# Minibinder variants against a Mycobacteriales phosphatase-domain protein

The starting design was a 65-residue minibinder, two helices joined by a long loop, set against a tyrosine-specific protein phosphatase domain-containing protein from Mycobacteriales. Every structure and binding outcome here was computed, and none was measured.

Target sequence: MTATPSWPHDTRLHAWWVTPGLLAGEYPGDRDRDSAREKIDLLAEAGITAIVDLTTPQDRLRPYVDLLPDTITRSAFPIPDLGVIDDAGYDDIVAHIRAEIAAGGRVYVHCWGGVGRTSTVIACVLGADGFDHGHALERIAELRAGTRKSHRRFLQSGAQQELVARRLGARD

Starting binder: GLRERLRIIQAQIDAAAAQLQQAALDSPPDEDYIGGMSPAMRHWRRRINELLDEYEEVDAELRRQ

This is the structural model for those sequences.
């Protein structure tokens, strides 16, 4: 499959396809268990096989791992809200995502809102795929343009901006 | 100028983010993982959202120039 699929569920679960193997979005759980099941079902229907969970306990989010079908694994790589982790941490996340996709899987990367921390990781993945800083940011803006959160700036903190610029080789 | 205003707003965002993180540490979640924010956390999240909105408005004006 060479075309990026559509995500028609944005009002129920904010998400956006980065590539056919990589979906980025918001936390797919909920305090209401039936609502969380519905969101997890959307990911399963989309063929998601691996979740990369960027949330931390400080996000105050109910765990959803007990709702996952056997076909979906979850790996935790916690990142502070509006923050970053060290380069080795991003190297690990990027390597994990690329390995899952290379094995034929489809990856869902999420934080709480699917905007700041998630887009920072996506920028790092695009950088590993050969995008320079400007092209990666343009691509992310383009991919997000039709979503309900397109108005929200996606590299929200100075730390996130500096990390992406440094890793993708930008000059101001 | 507009670029200086963006730098000031960014510094305010970063300061507010530090306050939100401190507020979250001051009010750790209980074992039930209840998703409620403390009043301080809600305050700083609202402030961050306002600053992000202001940043976008100023940035859009800069792009028109």
């Amino acid at each position: 499959m060479t075309a990026t699929p559509s995500w028609p569920h944005d009002t129920r679960l904010h998400a956006w396809w980065v590539t056919p193997g990589l979906l980025a979005g918001e936390y797919p759980g909920d305090r209401d268990r039936d609502s969380a099941r519905e969101k997890i079902d959307l990911l399963a229907e989309a063929g998601i096989t691996a979740i990369v969970d960027l949330t931390t306990p400080q996000d105050r989010l109910r765990p959803y791992v007990d709702l996952l079908p056997d076909t979906i694994t979850r790996s935790a790589f916690p990142i502070p809200d509006l923050g970053v982790i060290d380069d080795a941490g991003y190297d690990d996340i990027v390597a994990h995502i690329r390995a899952e996709i290379a094995a034929g899987g489809r990856v869902y990367v999420h934080c709480w809102g699917g905007v700041g921390r998630t887009s920072t990781v996506i920028a790092c993945v695009l950088g590993a795929d050969g995008f320079d800083h400007g092209h990666a940011l343009e691509r992310i803006a383009e991919l997000r343009a039709g979503t309900r959160k397109s108005h929200r700036r996606f590299l929200q903190s100075g730390a996130q901006q500096e990390l992406v610029a440094r890793r993708l080789g930008a000059r101001d | 100028g507009l670029r200086e205003r963006l730098r000031i707003i960014q510094a305010q965002i970063d300061a507010a983010a530090a306050q939100l993180q401190q507020a979250a540490l001051d009010s750790p979640p209980d074992e039930d993982y209840i998703g409620g924010m403390s009043p301080a956390m809600r305050h700083w999240r609202r402030r961050i959202n306002e600053l992000l909105d202001e940043y976008e408005e100023v940035d859009a004006e800069l792009r028109r120039q």

On the binder's first helix, Q10 hydrogen-bonded to target R153, Q161 and the Q156 backbone, and D14 to the target's G158 backbone. Binder A17 and A24 rested against target L82 and Q58, respectively. The loop ran past target R60, P63 and W112. On the second helix, M41 met target R60, I48 met target L82, and R45 formed a salt bridge with target D81. Further along, binder L52, D53 and Y55 engaged the target's R152, R153 and Q156 patch.

Each design was compared with the reference, the best design so far, beginning with this one.

## 1. P29G

Binder P29, in the loop, lay against target R60. Changing it to glycine left the ranking about level, and the reference stood. G29 only grazed R60, while binder M37 gained contact with that arginine and binder E56 with target H151, perhaps offsetting the lost ring.

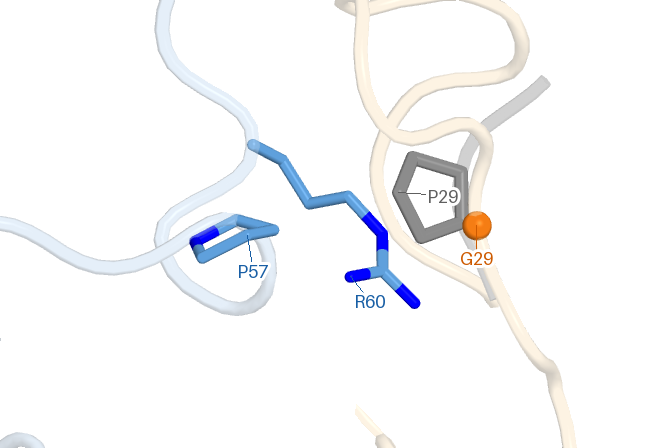
P29G beside target P57 and R60, with the old side chain gray, the new one orange and target residues blue. The close-ups each come from a single predicted structure, whose polar contacts are dashed; the description keeps to bonds found in a majority of the models.

## 2. D14V

Valine replaced binder D14, the first-helix residue bonded to the target's G158 backbone. Predicted affinity decreased sharply, and the mutation was dropped. The binder could not be placed reliably. Valine's side chain cannot accept a hydrogen bond from a backbone amide, so an important anchor was probably lost.

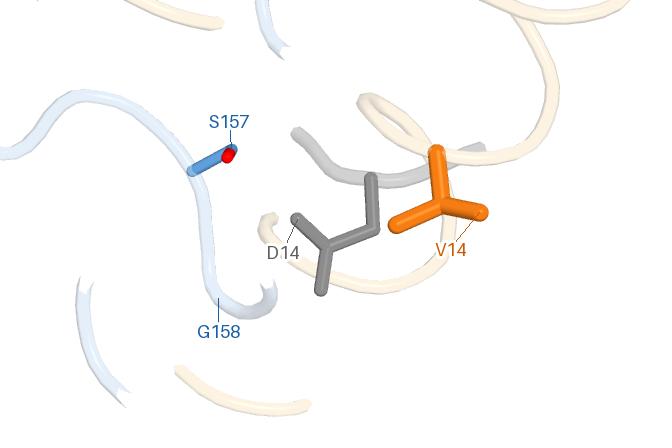
D14V near target S157 and G158.

## 3. D14H+Y33V

This design changed binder D14, at the target's G158 backbone, and loop residue Y33, which leaned on target P63. It ranked far worse and was set aside. No dependable pose emerged. Histidine may have fitted the aspartate's site poorly, but its effect could not be separated from the loss of the tyrosine.

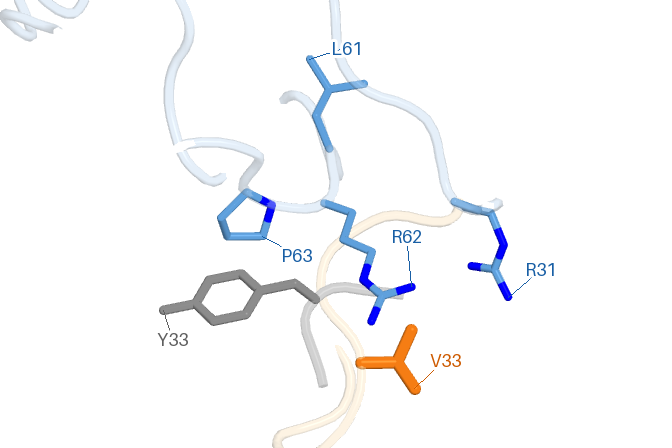
Y33V, with the variant laid onto the earlier design's pose, near target R31, L61, R62 and P63.

## 4. Q10I+Y33F+L52A

Binder Q10 had bonded to target R153, Q156 and Q161, Y33 had touched target P63, and L52 had covered target R152 and Q156. Together the mutations were predicted to be tolerated, without displacing the reference.

I10 lay against target S157, G158 and Q161, F33 met target R31 and R62, and A52 had no stable partner. Binder D53 lost its salt bridge to target R152, while binder D14 added contact with target G158 and a bond to the A159 backbone. Gains and losses may have cancelled.

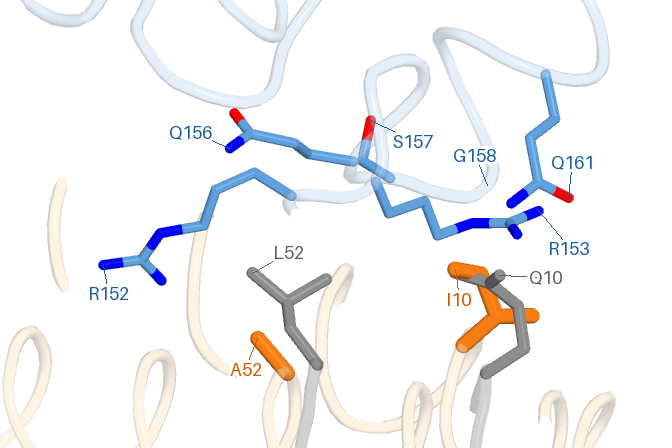
Q10I and L52A among target R152, R153, Q156, S157, G158 and Q161.

## 5. S27A+P29L

Both binder loop residues addressed target R60, S27 through its backbone and P29 through packing. The pair of mutations was computed to be favorable, and this design became the reference.

A27 kept the backbone hydrogen bond, and L29 reached target P57 as well as R60. Binder L25 gained contact with target Q58 and binder G35 bonded backbone to backbone with R60, although binder Y33 left target P63. Leucine's greater reach plausibly helped seat the loop, but neither mutation was tested alone.

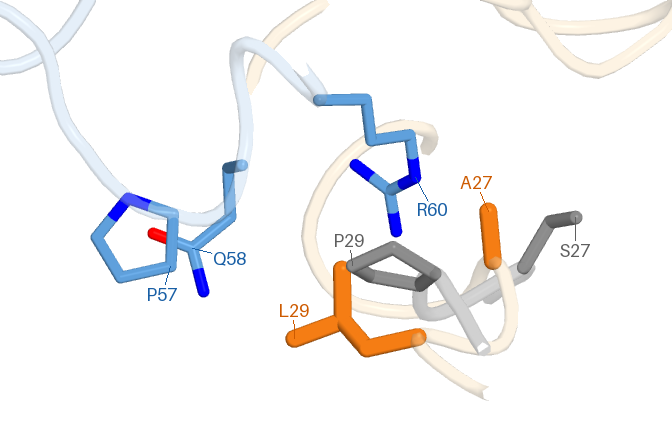
P29L and S27A beside target P57, Q58 and R60.

## 6. D14S+Y33D+Y55M

In the new reference, binder D14 held the target's G158 backbone, Y33 skimmed target R60, and Y55 both bonded to and lay against target R153. The triple mutant underperformed in silico and was not kept.

S14 bonded to the target's G158 and A159 backbones, D33 had no lasting contact, and M55 touched target R153 and Q156 without a hydrogen bond. Despite gains elsewhere, including a salt bridge from binder D59 to R153, binder Q10 lost its bonds to R153 and Q156, and binder Q21 its bond to the target's D81 backbone. Erosion of this polar network was a plausible cause.

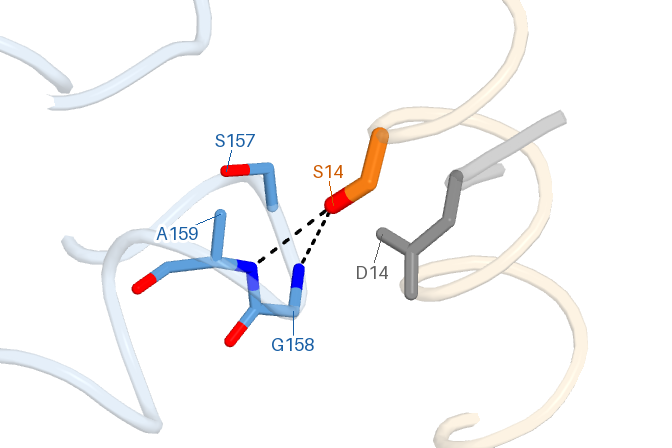
D14S near target S157, G158 and A159.

## 7. L25M+L29K+I48L

All the replaced binder side chains made nonpolar contacts: L25 with target Q58, L29 with target P57 and R60, and I48 with target L82. The combination was predicted to be severely damaging, so the reference remained. The pose was too uncertain to read. Lysine near R60 might have been repelled, though the other mutations could also have contributed.

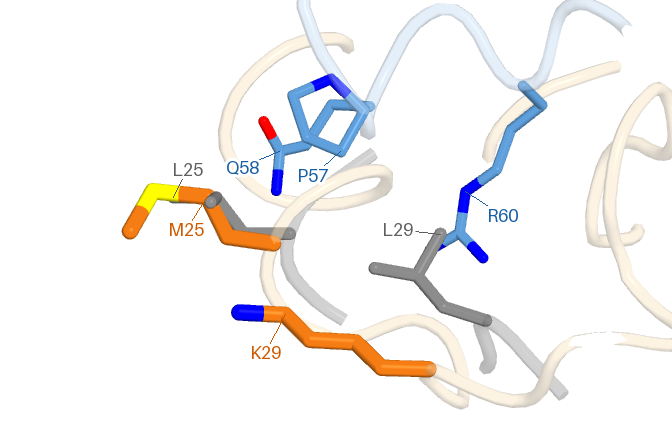
L29K and L25M beside target P57, Q58 and R60.

## 8. L29E+Y55Q

Glutamate replaced binder L29, which spanned target P57 and R60, and glutamine replaced binder Y55, at target R153. The design ranked worse and was discarded. E29 found no stable contact, and Q55 touched R153 without bonding to it. Binder Q10, Q21 and A24 also lost hydrogen bonds. Position 29 seemed to benefit more from nonpolar surface than from a charge complementary to R60, though Y55Q clouded that reading.

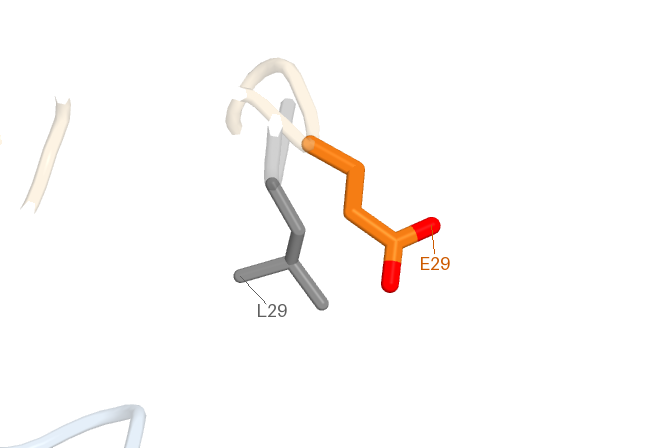
L29E, with the old binder laid onto the new pose and no target residue close enough to be drawn.

## 9. L25R+G35Y+G36N

Binder L25 rested on target Q58, G35 paired with the target's R60 backbone, and G36 brushed the same arginine. Predicted affinity hardly moved with these mutations, and the reference was retained. R25 had no consistent partner, Y35 traded the backbone bond for contact with target L61, and N36 stayed marginal. A new salt bridge from binder E56 to target R152 may have balanced the losses.

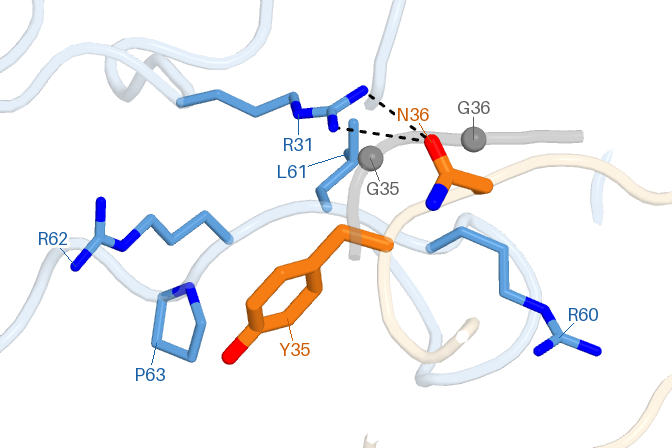
G35Y and G36N near target R31, R60, L61, R62 and P63.

## 10. D14E+G36Y

Here binder D14, on the target's G158 backbone, was lengthened by a methylene, and binder G36, at the fringe of target R60, became tyrosine. The result was computed to be strongly unfavorable and was not carried forward. No trustworthy placement was found. Glutamate kept the charge, hinting that length mattered at position 14, but the tyrosine could equally have disturbed the loop.

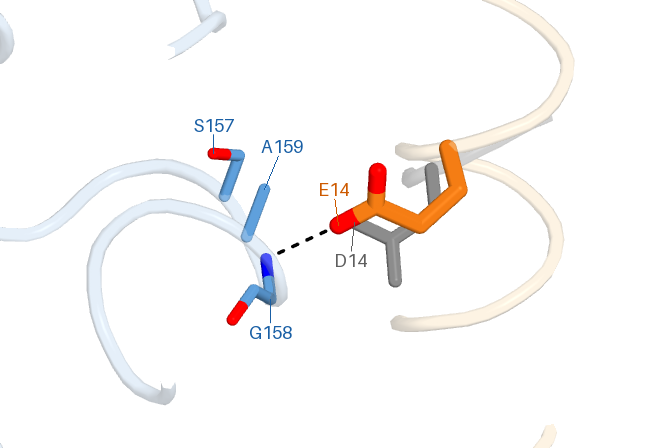
D14E near target S157, G158 and A159.

## 11. D14G+G36N+Y55H

The affected binder residues were D14, bonded to target G158, G36, just within reach of target R60, and Y55, bonded to target R153. This design ranked far below the reference, which stayed in place.

G14 made no persistent contact, N36 remained peripheral, and H55 touched R153 without the hydrogen bond. Binder Q10 lost its bonds to target R153 and Q156, and binder Q21 its bond to target D81. As in design 6, changing positions 14 and 55 together appeared to loosen the wider polar network.

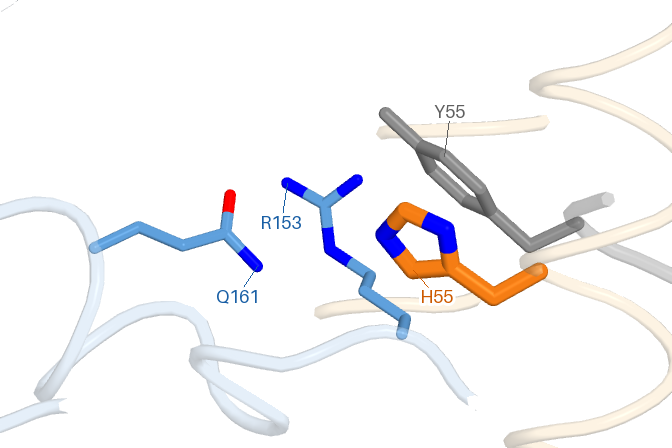
Y55H beside target R153 and Q161.

## 12. Q10R

Arginine replaced binder Q10, which linked target R153, Q161 and the Q156 backbone. This single mutation caused a large decrease in predicted affinity and was rejected. There was no reliable pose to inspect. Since isoleucine had been tolerated here in design 4, lost hydrogen bonds seemed a less likely explanation than a long, positive side chain crowded beside R153.

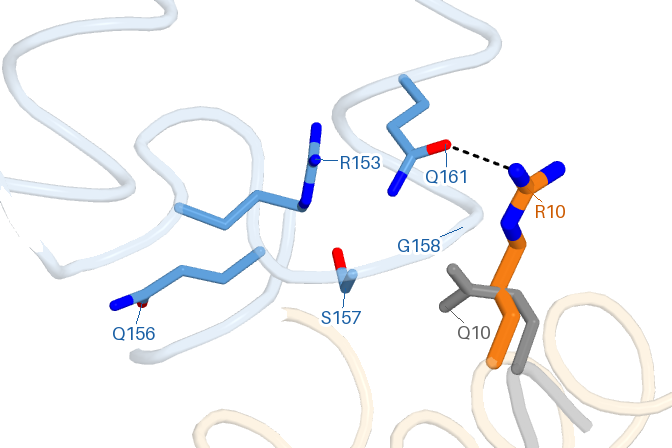
Q10R among target R153, Q156, S157, G158 and Q161.

## 13. G36N

Binder G36, in glancing contact with target R60, now became asparagine on its own. The design outperformed the reference in silico and took its place.

N36 still only grazed R60, so its own contacts did not explain the gain. Binder E56 acquired packing and a salt bridge with target R152 and a bond to the target's R153 backbone, while binder L29 slipped off R60. An indirect effect through loop shape was possible. In designs 9 and 11, the accompanying mutations had apparently masked the benefit.

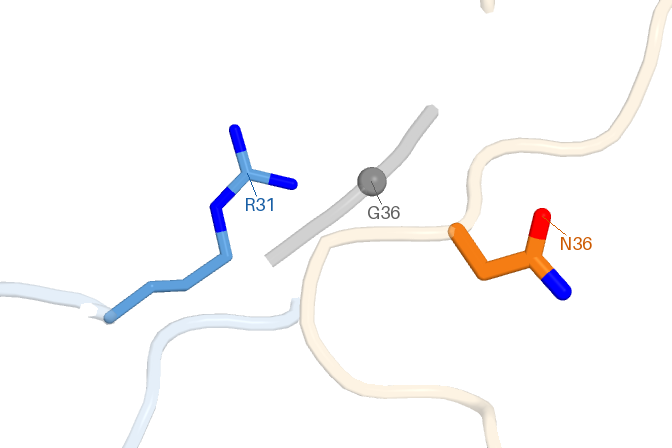
G36N near target R31.

## 14. P28K

Binder P28, whose backbone hydrogen-bonded to target R60, was changed to lysine. The mutation was computed to be unfavorable, and proline was kept. The backbone bond survived, and binder N36 gained its own to R60, but binder L25 lost target Q58 and binder M41 lost R60. Proline's rigidity may have organized these surrounding contacts, and added positive charge near an arginine may also have hurt.

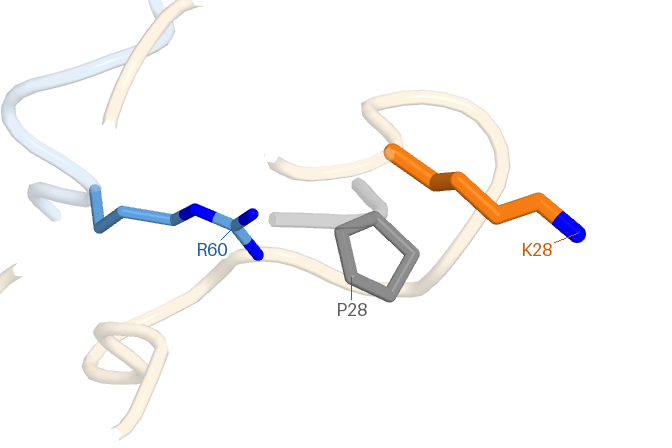
P28K beside target R60.

## 15. L52F

Phenylalanine replaced binder L52, which lay across target R152 and Q156. The change was predicted to be neutral, leaving the reference as it was. F52 touched the same residues, suggesting that the site had room for a ring but did not reward it, consistent with the tolerance of alanine in design 4.

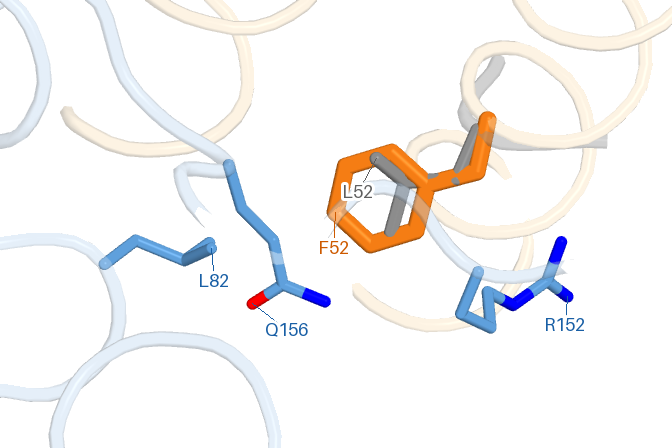
L52F near target L82, R152 and Q156.

## 16. Y33S+I48V+N49D

In this reference, binder Y33 lay against target R60, I48 contacted target L82, and N49 only just reached target R152. Predicted affinity increased, and these mutations were carried forward.

S33 skimmed R60, V48 kept L82, and D49 remained at the edge of R152. Binder L29 regained R60, while binder L52 and E56 lost contacts with R152. The smaller serine may have let the loop resettle, and aspartate may have suited the nearby positive charge, but no single mutation could be credited.

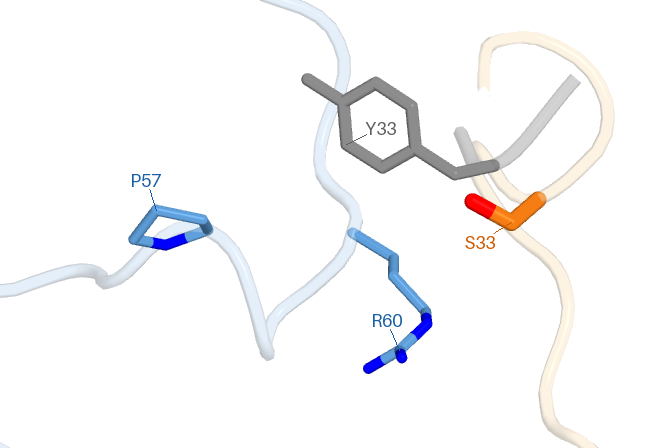
Y33S beside target P57 and R60.

## The best design and what the target favored

Design 16 was the best overall and ranked far better than the start. It carried S27A+P29L+Y33S+G36N+I48V+N49D, and its interface was predicted with confidence.

Final binder: GLRERLRIIQAQIDAAAAQLQQAALDAPLDEDSIGNMSPAMRHWRRRVDELLDEYEEVDAELRRQ

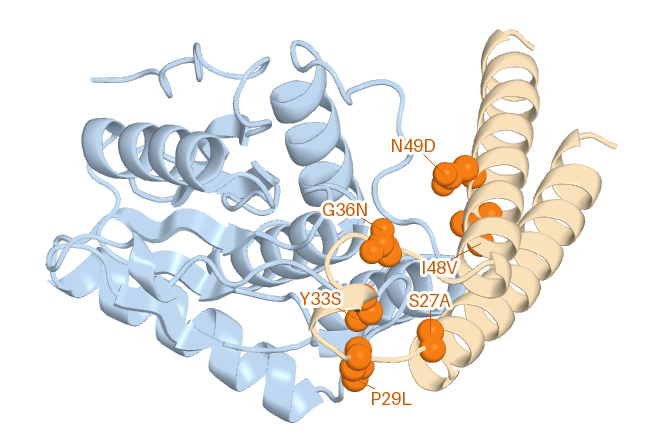
The final complex, with the target pale blue, the binder pale orange and side chains that differ from the start as orange spheres.

At the target's R153 to Q161 stretch, the predictions favored a short hydrogen-bond acceptor, aspartate, at binder position 14. Every design that replaced it ranked lower, though only valine was tested alone. They also favored an uncharged residue at 10, with glutamine retained and isoleucine tolerated, and, judging from combined mutations, tyrosine at 55. Position 52 was permissive.

In the middle, nonpolar binder A17 and V48 flanked target L82, while binder Q21 and R45 held target D81. Of these positions, only 48 was varied.

Around target P57 to R60, the predictions favored a binder loop offering backbone hydrogen bonds to R60, with proline at 28, leucine at 29 and asparagine at 36. Position 33 needed no aromatic ring. They argued against arginine at 10, lysine at 28 and, less certainly, either charge at 29.